# Reading a nanobody interface with an EthD domain, swap by swap

A phenylalanine on a helix, surrounded by the binder's aromatic rings, marks our site on the target, an EthD domain-containing protein from Sordariomycetes. The binder is a 118-residue nanobody. Nothing here is measured: every structure and outcome is a computed prediction.

Target sequence: MTYSVLIFTYRKPGTTPEQFRAHYESSHVPLIKEIVGKHFPLSHTRRYIHRTVGKAEGTERNAKSPASVLMGTQADFEYDALAELTFPDVGAFQTFFSIAQQPKNAARIAADEEKFLDRSKTSAVIVGETLVATK

Starting nanobody: QVQLQESGGGLVQPGGSLRLSCAASGFTFSSYSMSWVRQAPGEGREWVSSIPRSPDLTYYADSVKGRFTIARDNVKNTLYLLMDSLKSDDTAVYYCARMNFFFGGDSWGQGTQVTVSS

Computed backbone of the complex, before any changes:
Amino acid sequence: MTYSVLIFTYRKPGTTPEQFRAHYESSHVPLIKEIVGKHFPLSHTRRYIHRTVGKAEGTERNAKSPASVLMGTQADFEYDALAELTFPDVGAFQTFFSIAQQPKNAARIAADEEKFLDRSKTSAVIVGETLVATK
Amino acid sequence: QVQLQESGGGLVQPGGSLRLSCAASGFTFSSYSMSWVRQAPGEGREWVSSIPRSPDLTYYADSVKGRFTIARDNVKNTLYLLMDSLKSDDTAVYYCARMNFFFGGDSWGQGTQVTVSS
Repeated sequence: MTYSVLIFTYRKPGTTPEQFRAHYESSHVPLIKEIVGKHFPLSHTRRYIHRTVGKAEGTERNAKSPASVLMGTQADFEYDALAELTFPDVGAFQTFFSIAQQPKNAARIAADEEKFLDRSKTSAVIVGETLVATK
Repeated sequence: QVQLQESGGGLVQPGGSLRLSCAASGFTFSSYSMSWVRQAPGEGREWVSSIPRSPDLTYYADSVKGRFTIARDNVKNTLYLLMDSLKSDDTAVYYCARMNFFFGGDSWGQGTQVTVSS
């Protein structure tokens, strides 16, 4: 059974959604690959909230970058990206985590995150089951 | 003010056991993931173990798996590290850390010395 975690991330104050996405893709994910090598997850999927330039009410963080909300409120979608990391099993995740937590590696990751993330808002959660219905 | 105070270190022979404690105050202890990190003489800090807010999973460095057990008491606001089958390579200052970020701690204690020597 695969082991997955979700990570919710928020762009650094003063940056644009485009700057956030560009850094995540061009710098941060490659850095994680470099640090953990063969222990990189089976997949690292980033889903970026679709935002436009405009005025939004109900959010201070995204007052000028509204999410394209289909149902709910701007407050429901203050994060900029949802990442899903999938591992073969919990042991593989533990190895990945242990490498990333080594102090030299953690310092490199944190320094890169400070360039594009609001680290005070980052959150992560374990996925229980992944069930798929297809056509 | 976040305060973390480690205790329980000491001198022990190889194969021996110790229990480290970390008393936490100045924050809602049960709302945070916690870690143990150690620093051997002349070396950088090494992550040892983590326990999430929800203690249903614990995480260990490969070097300590099967020998160390992390635990927490959210009523007493105390983090523990049970260390068994100690080796000379386990000699280090052990630090308690509060996890405010997924991969790192934002607050540290003063440390407690563990020395494994025959």

Numbering runs sequentially along each chain, without an antibody scheme. That phenylalanine is target F97, contacted at the start by the binder's framework W47, CDR2 Y59, and CDR3 F102 and F103. Each mutant is built on, and compared with, the best design so far.

## 1. F103W

Q: Is F103W, in CDR3, likely to strengthen binding?

A: No, it is predicted to weaken it. Binder F103 rests against target F96, F97 and A100, and with tryptophan the model finds no reliable pose. The larger ring may not fit this hydrophobic patch.

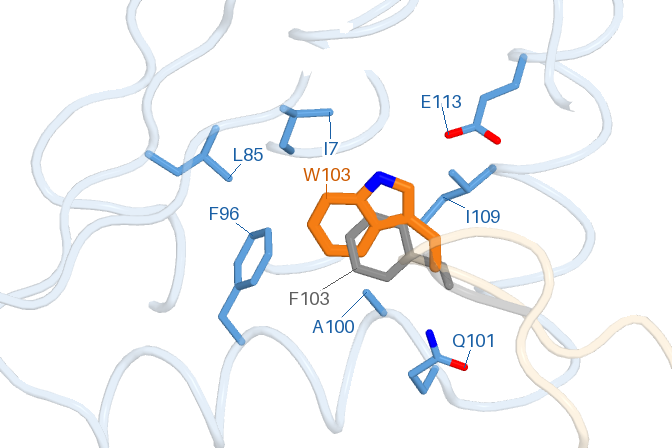
F103W near target F96, A100 and I109, with the old side chain gray, the new one orange and target residues blue. Here and below, any dashes link polar atoms that lie close in one sampled model; the description keeps to bonds found in a majority of the models.

## 2. N100D

Q: What is your view: does N100D make the binder stick better?

A: No, predicted binding gets worse, and the binder's placement becomes uncertain. N100, in CDR3, has no lasting contact with the target, so the contacts do not explain the loss.

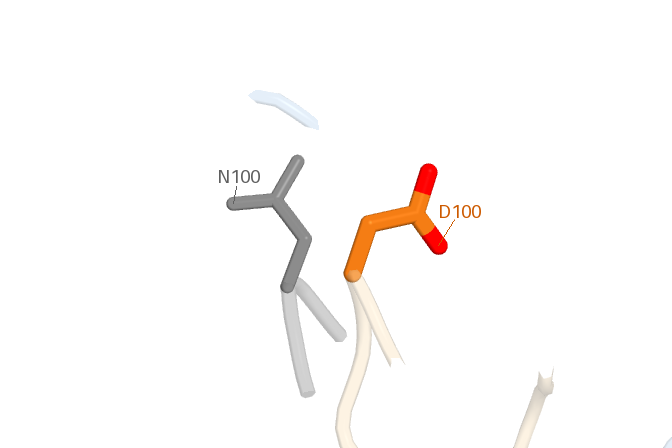
N100D, with no target residue near enough to draw.

## 3. G105Y

Q: Pick the word for the G105Y mutant's binding: stronger or weaker?

A: Far stronger, the model predicts. This CDR3 glycine makes no steady contact, whereas tyrosine hydrogen-bonds to target Q101, including its backbone, and lies against P103 and A106. Elsewhere, binder V37 meets target P103, binder W47 gains a backbone hydrogen bond with target Q102, and binder F103 reaches target I109. A ring with a polar tip seems to seat the whole interface better. We carry G105Y forward.

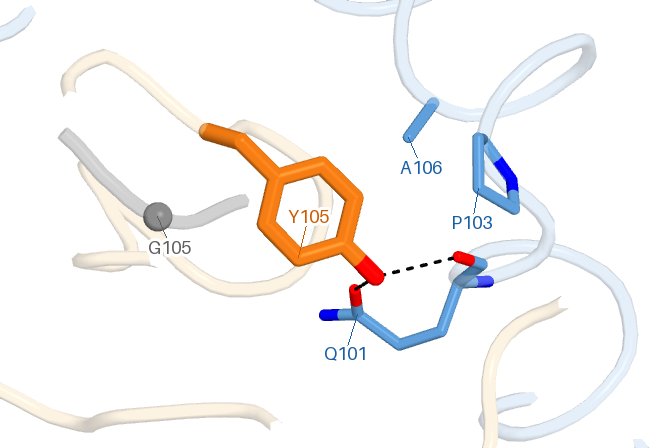
G105Y beside target Q101, P103 and A106.

## 4. S50T and F101I

Q: After S50T and F101I, does the nanobody bind more or less avidly?

A: Much less avidly, by prediction. In the best design so far, CDR2's S50 touches target F97 and CDR3's F101 meets target T122 and A124. The mutant has no dependable pose. Both swaps add branching near the backbone, which may fit poorly, but we cannot separate their effects.

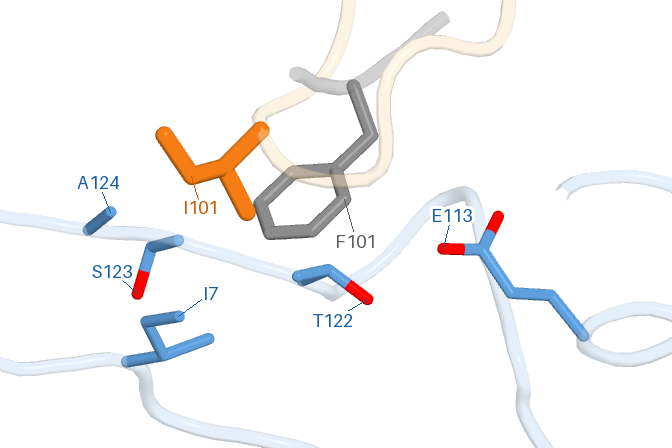
F101I near target I7, T122 and A124.

## 5. F102L and F103R

Q: True or false: F102L with F103R makes a weaker binder.

A: True, it is predicted to be far weaker. Binder F102 contacts target V5, I7, F97 and A124, while binder F103 covers target F96, A100 and I109. The model cannot settle the mutant in place. Putting a charge among nonpolar residues is plausibly costly, though this pair isolates neither swap.

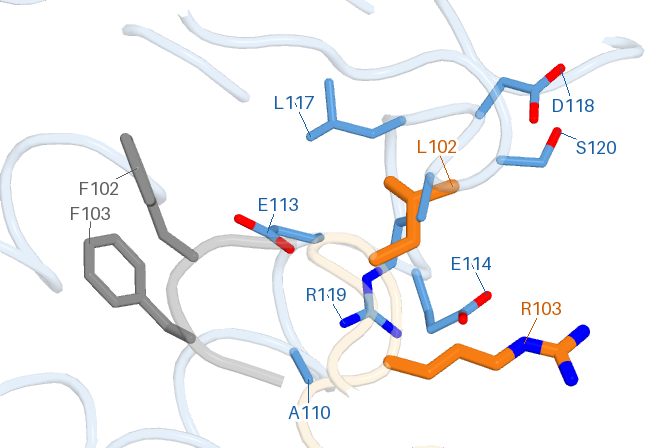
F102L and F103R, laid onto the earlier design's pose, near target E113, L117 and R119.

## 6. Y105I

Q: Is Y105I likely to strengthen binding?

A: No, it is expected to weaken it greatly, and no trustworthy pose emerges. Isoleucine is hydrophobic, but it lacks the tyrosine's hydroxyl and flat ring. Bulk alone apparently cannot replace the bonding to target Q101 and the fit against P103 and A106.

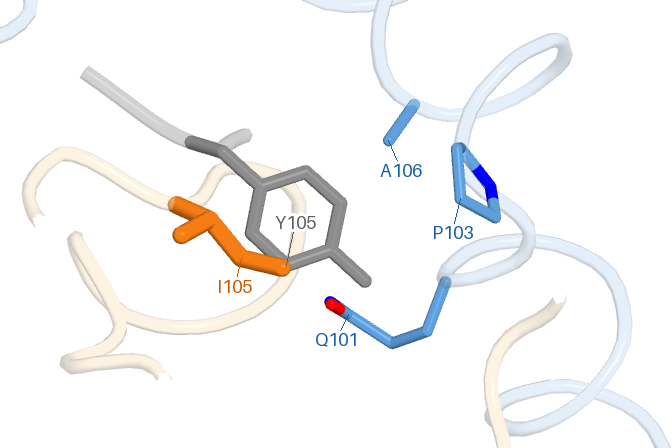
Y105I beside target Q101, P103 and A106.

## 7. Y59R and Y105R

Q: Would you say Y59R and Y105R make the binder stick better?

A: No, computed binding is far worse. Binder Y59 spans target F93, Q94 and F97, and binder Y105 engages target Q101, P103 and A106. With arginines, the docking is uncertain. Flexible, charged chains probably substitute poorly for rings, although either swap could dominate.

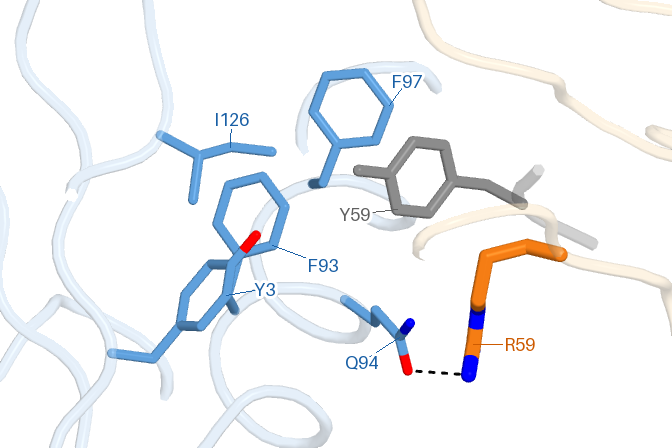
Y59R near target F93, Q94 and F97.

## 8. S50V and F102T

Q: Stronger or weaker: which describes binding with S50V and F102T?

A: Much weaker, in the model, with no convincing pose. Both original binder residues touch target F97, and F102 also reaches the target's V5, I7 and A124. Valine may crowd the site, threonine may be too small and polar, or both.

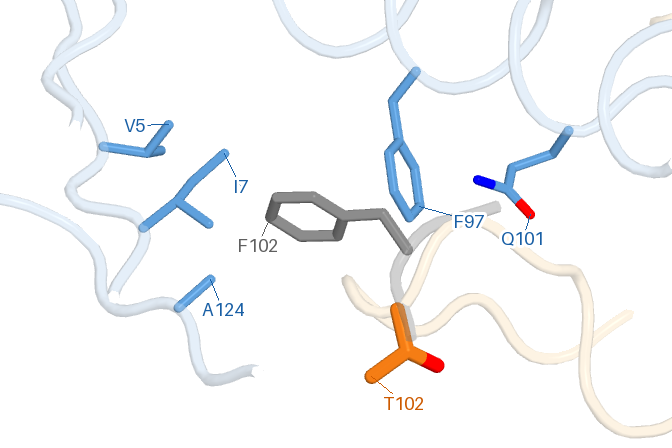
F102T near target V5, I7, F97 and A124.

## 9. N100D and F103R

Q: After N100D and F103R, is binding more or less avid?

A: Far less avid, the prediction says. Binder N100 now touches target R119, so aspartate might seem to offer a salt bridge, but no reliable pose supports one. Arginine again replaces the ring facing target F96, A100 and I109. Both swaps may contribute.

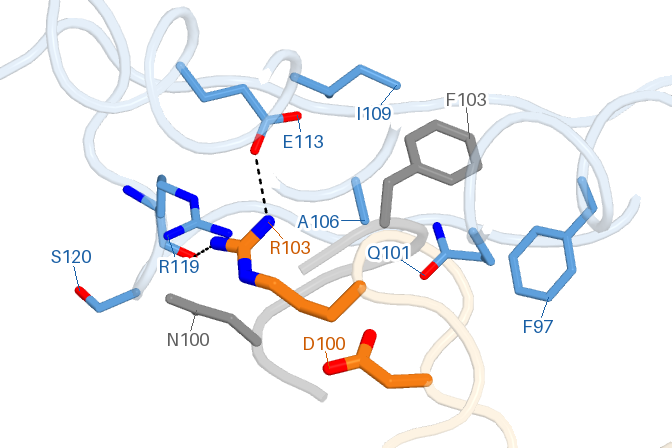
F103R and N100D near target F97, I109, E113 and R119.

## 10. N100P and F102L

Q: True or false: N100P with F102L weakens the binder.

A: False, predicted binding becomes stronger. Proline gives up the contact with target R119, and leucine keeps only the backbone hydrogen bond to target Q101. Binder V37, F101 and Y105 also lose touch with target P103, T122 and A106, respectively. In exchange, target Q101 gains a backbone hydrogen bond with binder G104 and packing from binder Y105. Perhaps CDR3 settles more snugly around that glutamine, but neither swap earns the credit alone. We keep both.

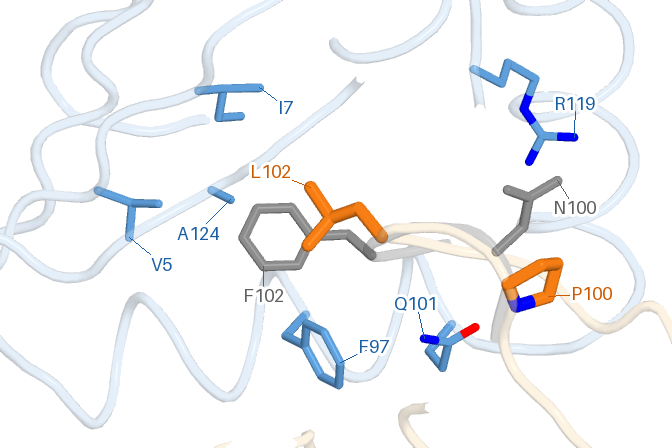
F102L and N100P near target F97, Q101 and R119.

## 11. F101D and F103N

Q: Are F101D and F103N likely to strengthen binding?

A: No, they are predicted to weaken it sharply. Binder D101 forms a salt bridge with target R119 but sits near the like-charged E113. Binder N103 hydrogen-bonds to that glutamate and still touches target I109, yet loses F97, A100 and Q101. The newly gained contacts of binder G104 and Y105 disappear too. The polar gains apparently cannot cover these costs.

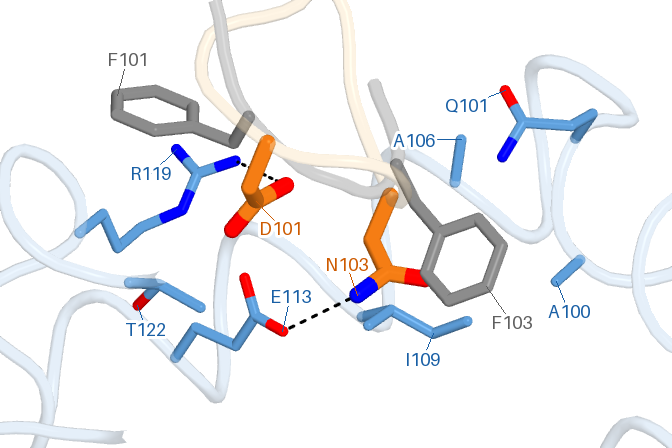
F103N and F101D near target I109, E113 and R119.

## 12. F103S

Q: What do you think: does F103S make the binder stick better?

A: No, modelled binding worsens. Serine hydrogen-bonds to target E113 but abandons the ring's contacts with F97, A100, Q101 and I109. Binder G104 loses its bond to target Q101, although binder Y105 regains target A106. This single swap suggests that filling the hydrophobic patch matters more than adding a polar contact.

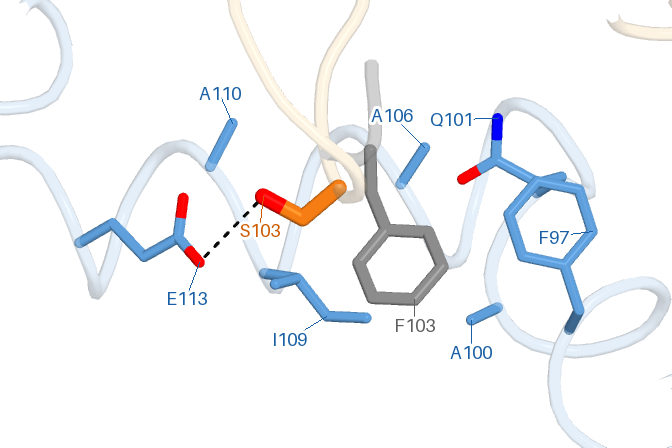
F103S near target F97, A100, I109 and E113.

## 13. Y59I and Y105L

Q: Choose a word for binding after Y59I and Y105L: stronger or weaker?

A: Weaker, as computed. Binder I59 keeps target Q94 and F97 but loses F93. Binder L105 only grazes target Q101, without the tyrosine's hydrogen bonds, and binder L102's backbone bond goes as well. These shorter aliphatic chains seem to lack reach, though their shares of the loss are unknown.

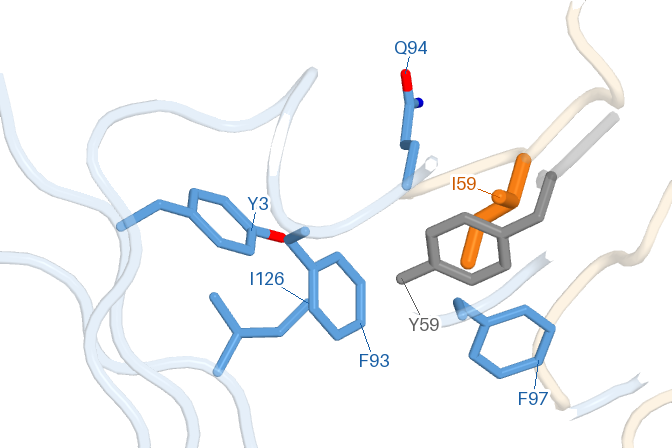
Y59I near target F93, Q94 and F97.

## 14. P52M

Q: After P52M, does the nanobody bind more or less avidly?

A: More avidly, the model suggests. This CDR2 proline makes no consistent contact, while methionine reaches target F97. Its long, flexible, sulfur-containing chain suits an aromatic neighbor and probably covers more of the ring. P52M stays.

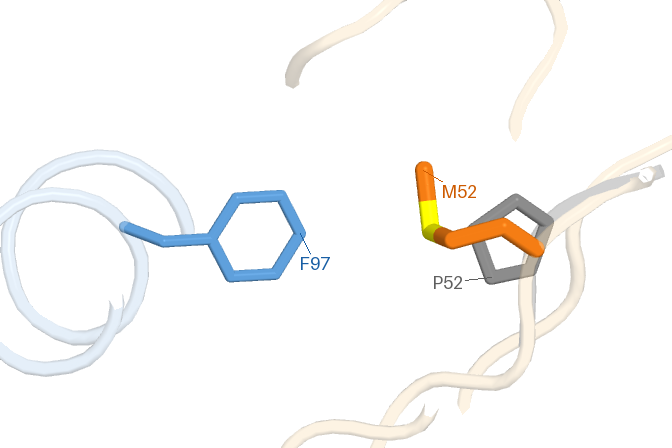
P52M beside target F97.

## 15. M99S

Q: True or false: M99S makes a weaker binder.

A: False; predicted binding barely shifts. CDR3's M99 only brushes target F97 and Q101, and serine still brushes the latter, so this side chain looks peripheral. Binder L102 and Y105 each lose a hydrogen bond to target Q101, with no clear effect. We retain methionine.

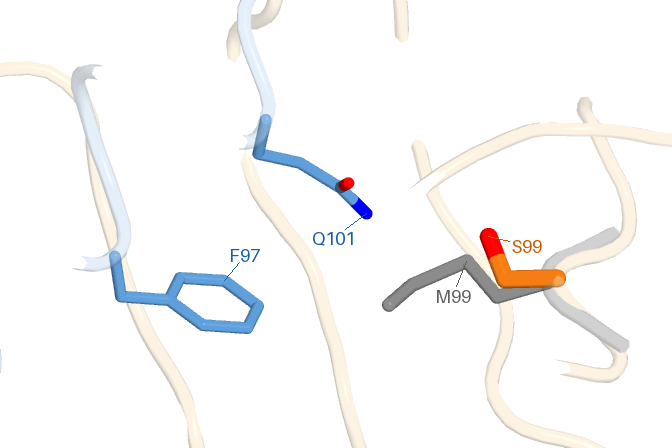
M99S near target F97 and Q101.

## 16. L102N and Y105T

Q: Are L102N and Y105T likely to strengthen binding?

A: No, a large loss is predicted. Binder N102 preserves the backbone bond to target Q101, but binder T105 keeps none of the tyrosine's contacts with target Q101 and P103. That points toward Y105T, without clearing L102N.

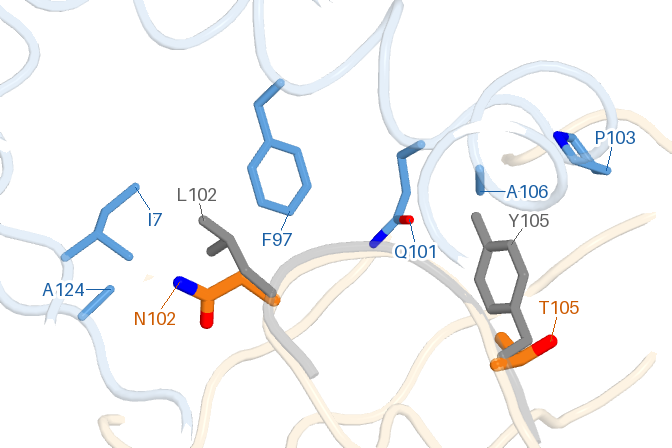
L102N and Y105T near target F97, Q101 and P103.

## 17. F103R

Q: In your view, does F103R alone make the binder stick better?

A: No, predicted binding is far worse. Arginine touches target I109, forms a salt bridge with E113 and makes a backbone hydrogen bond with R119. However, the ring's packing against target F96, F97, A100 and Q101 is gone, along with binder G104's bond and Y105's packing to that glutamine. A salt bridge seems poor payment for so much close fit.

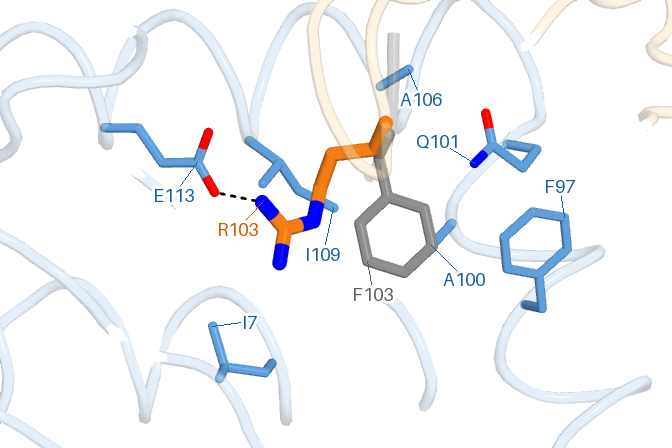
F103R near target F97, Q101, I109 and E113.

## What this target wants

The best design overall is mutant 14, carrying P52M, N100P, F102L and G105Y. Its interface is confidently modelled, and it is predicted to bind far better than the start.

Final nanobody: QVQLQESGGGLVQPGGSLRLSCAASGFTFSSYSMSWVRQAPGEGREWVSSIMRSPDLTYYADSVKGRFTIARDNVKNTLYLLMDSLKSDDTAVYYCARMPFLFGYDSWGQGTQVTVSS

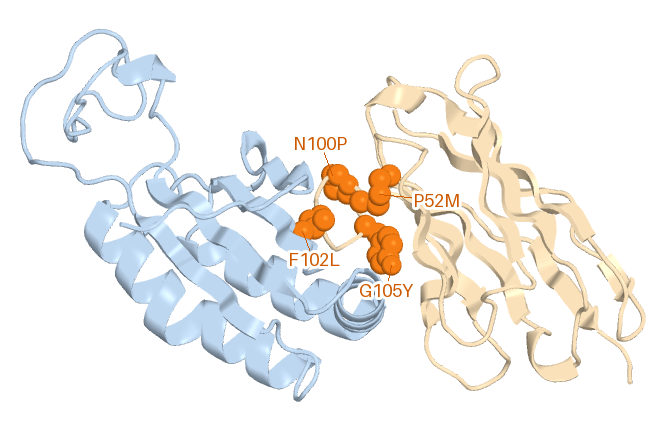
The whole final complex, with the target pale blue, the binder pale orange and side chains that differ from the start as orange spheres.

The predictions favor a binder that covers target F97 with nonpolar side chains and hydrogen-bonds to target Q101. On the binder, that means tyrosine at 105, offering both ring and hydroxyl; phenylalanine at 103, where tryptophan, serine and arginine all fare worse; and methionine at 52. Binder P100 and L102 are favored as a pair, with backbone bonds from L102 and G104 holding the target's glutamine. Binder W47 and Y59 add aromatic packing, although neither is tested alone, while position 99 tolerates serine.

The predictions disfavor aspartate at binder position 100, an aliphatic substitute for the tyrosine at 105, and trading the ring at 103 for a polar contact with target E113.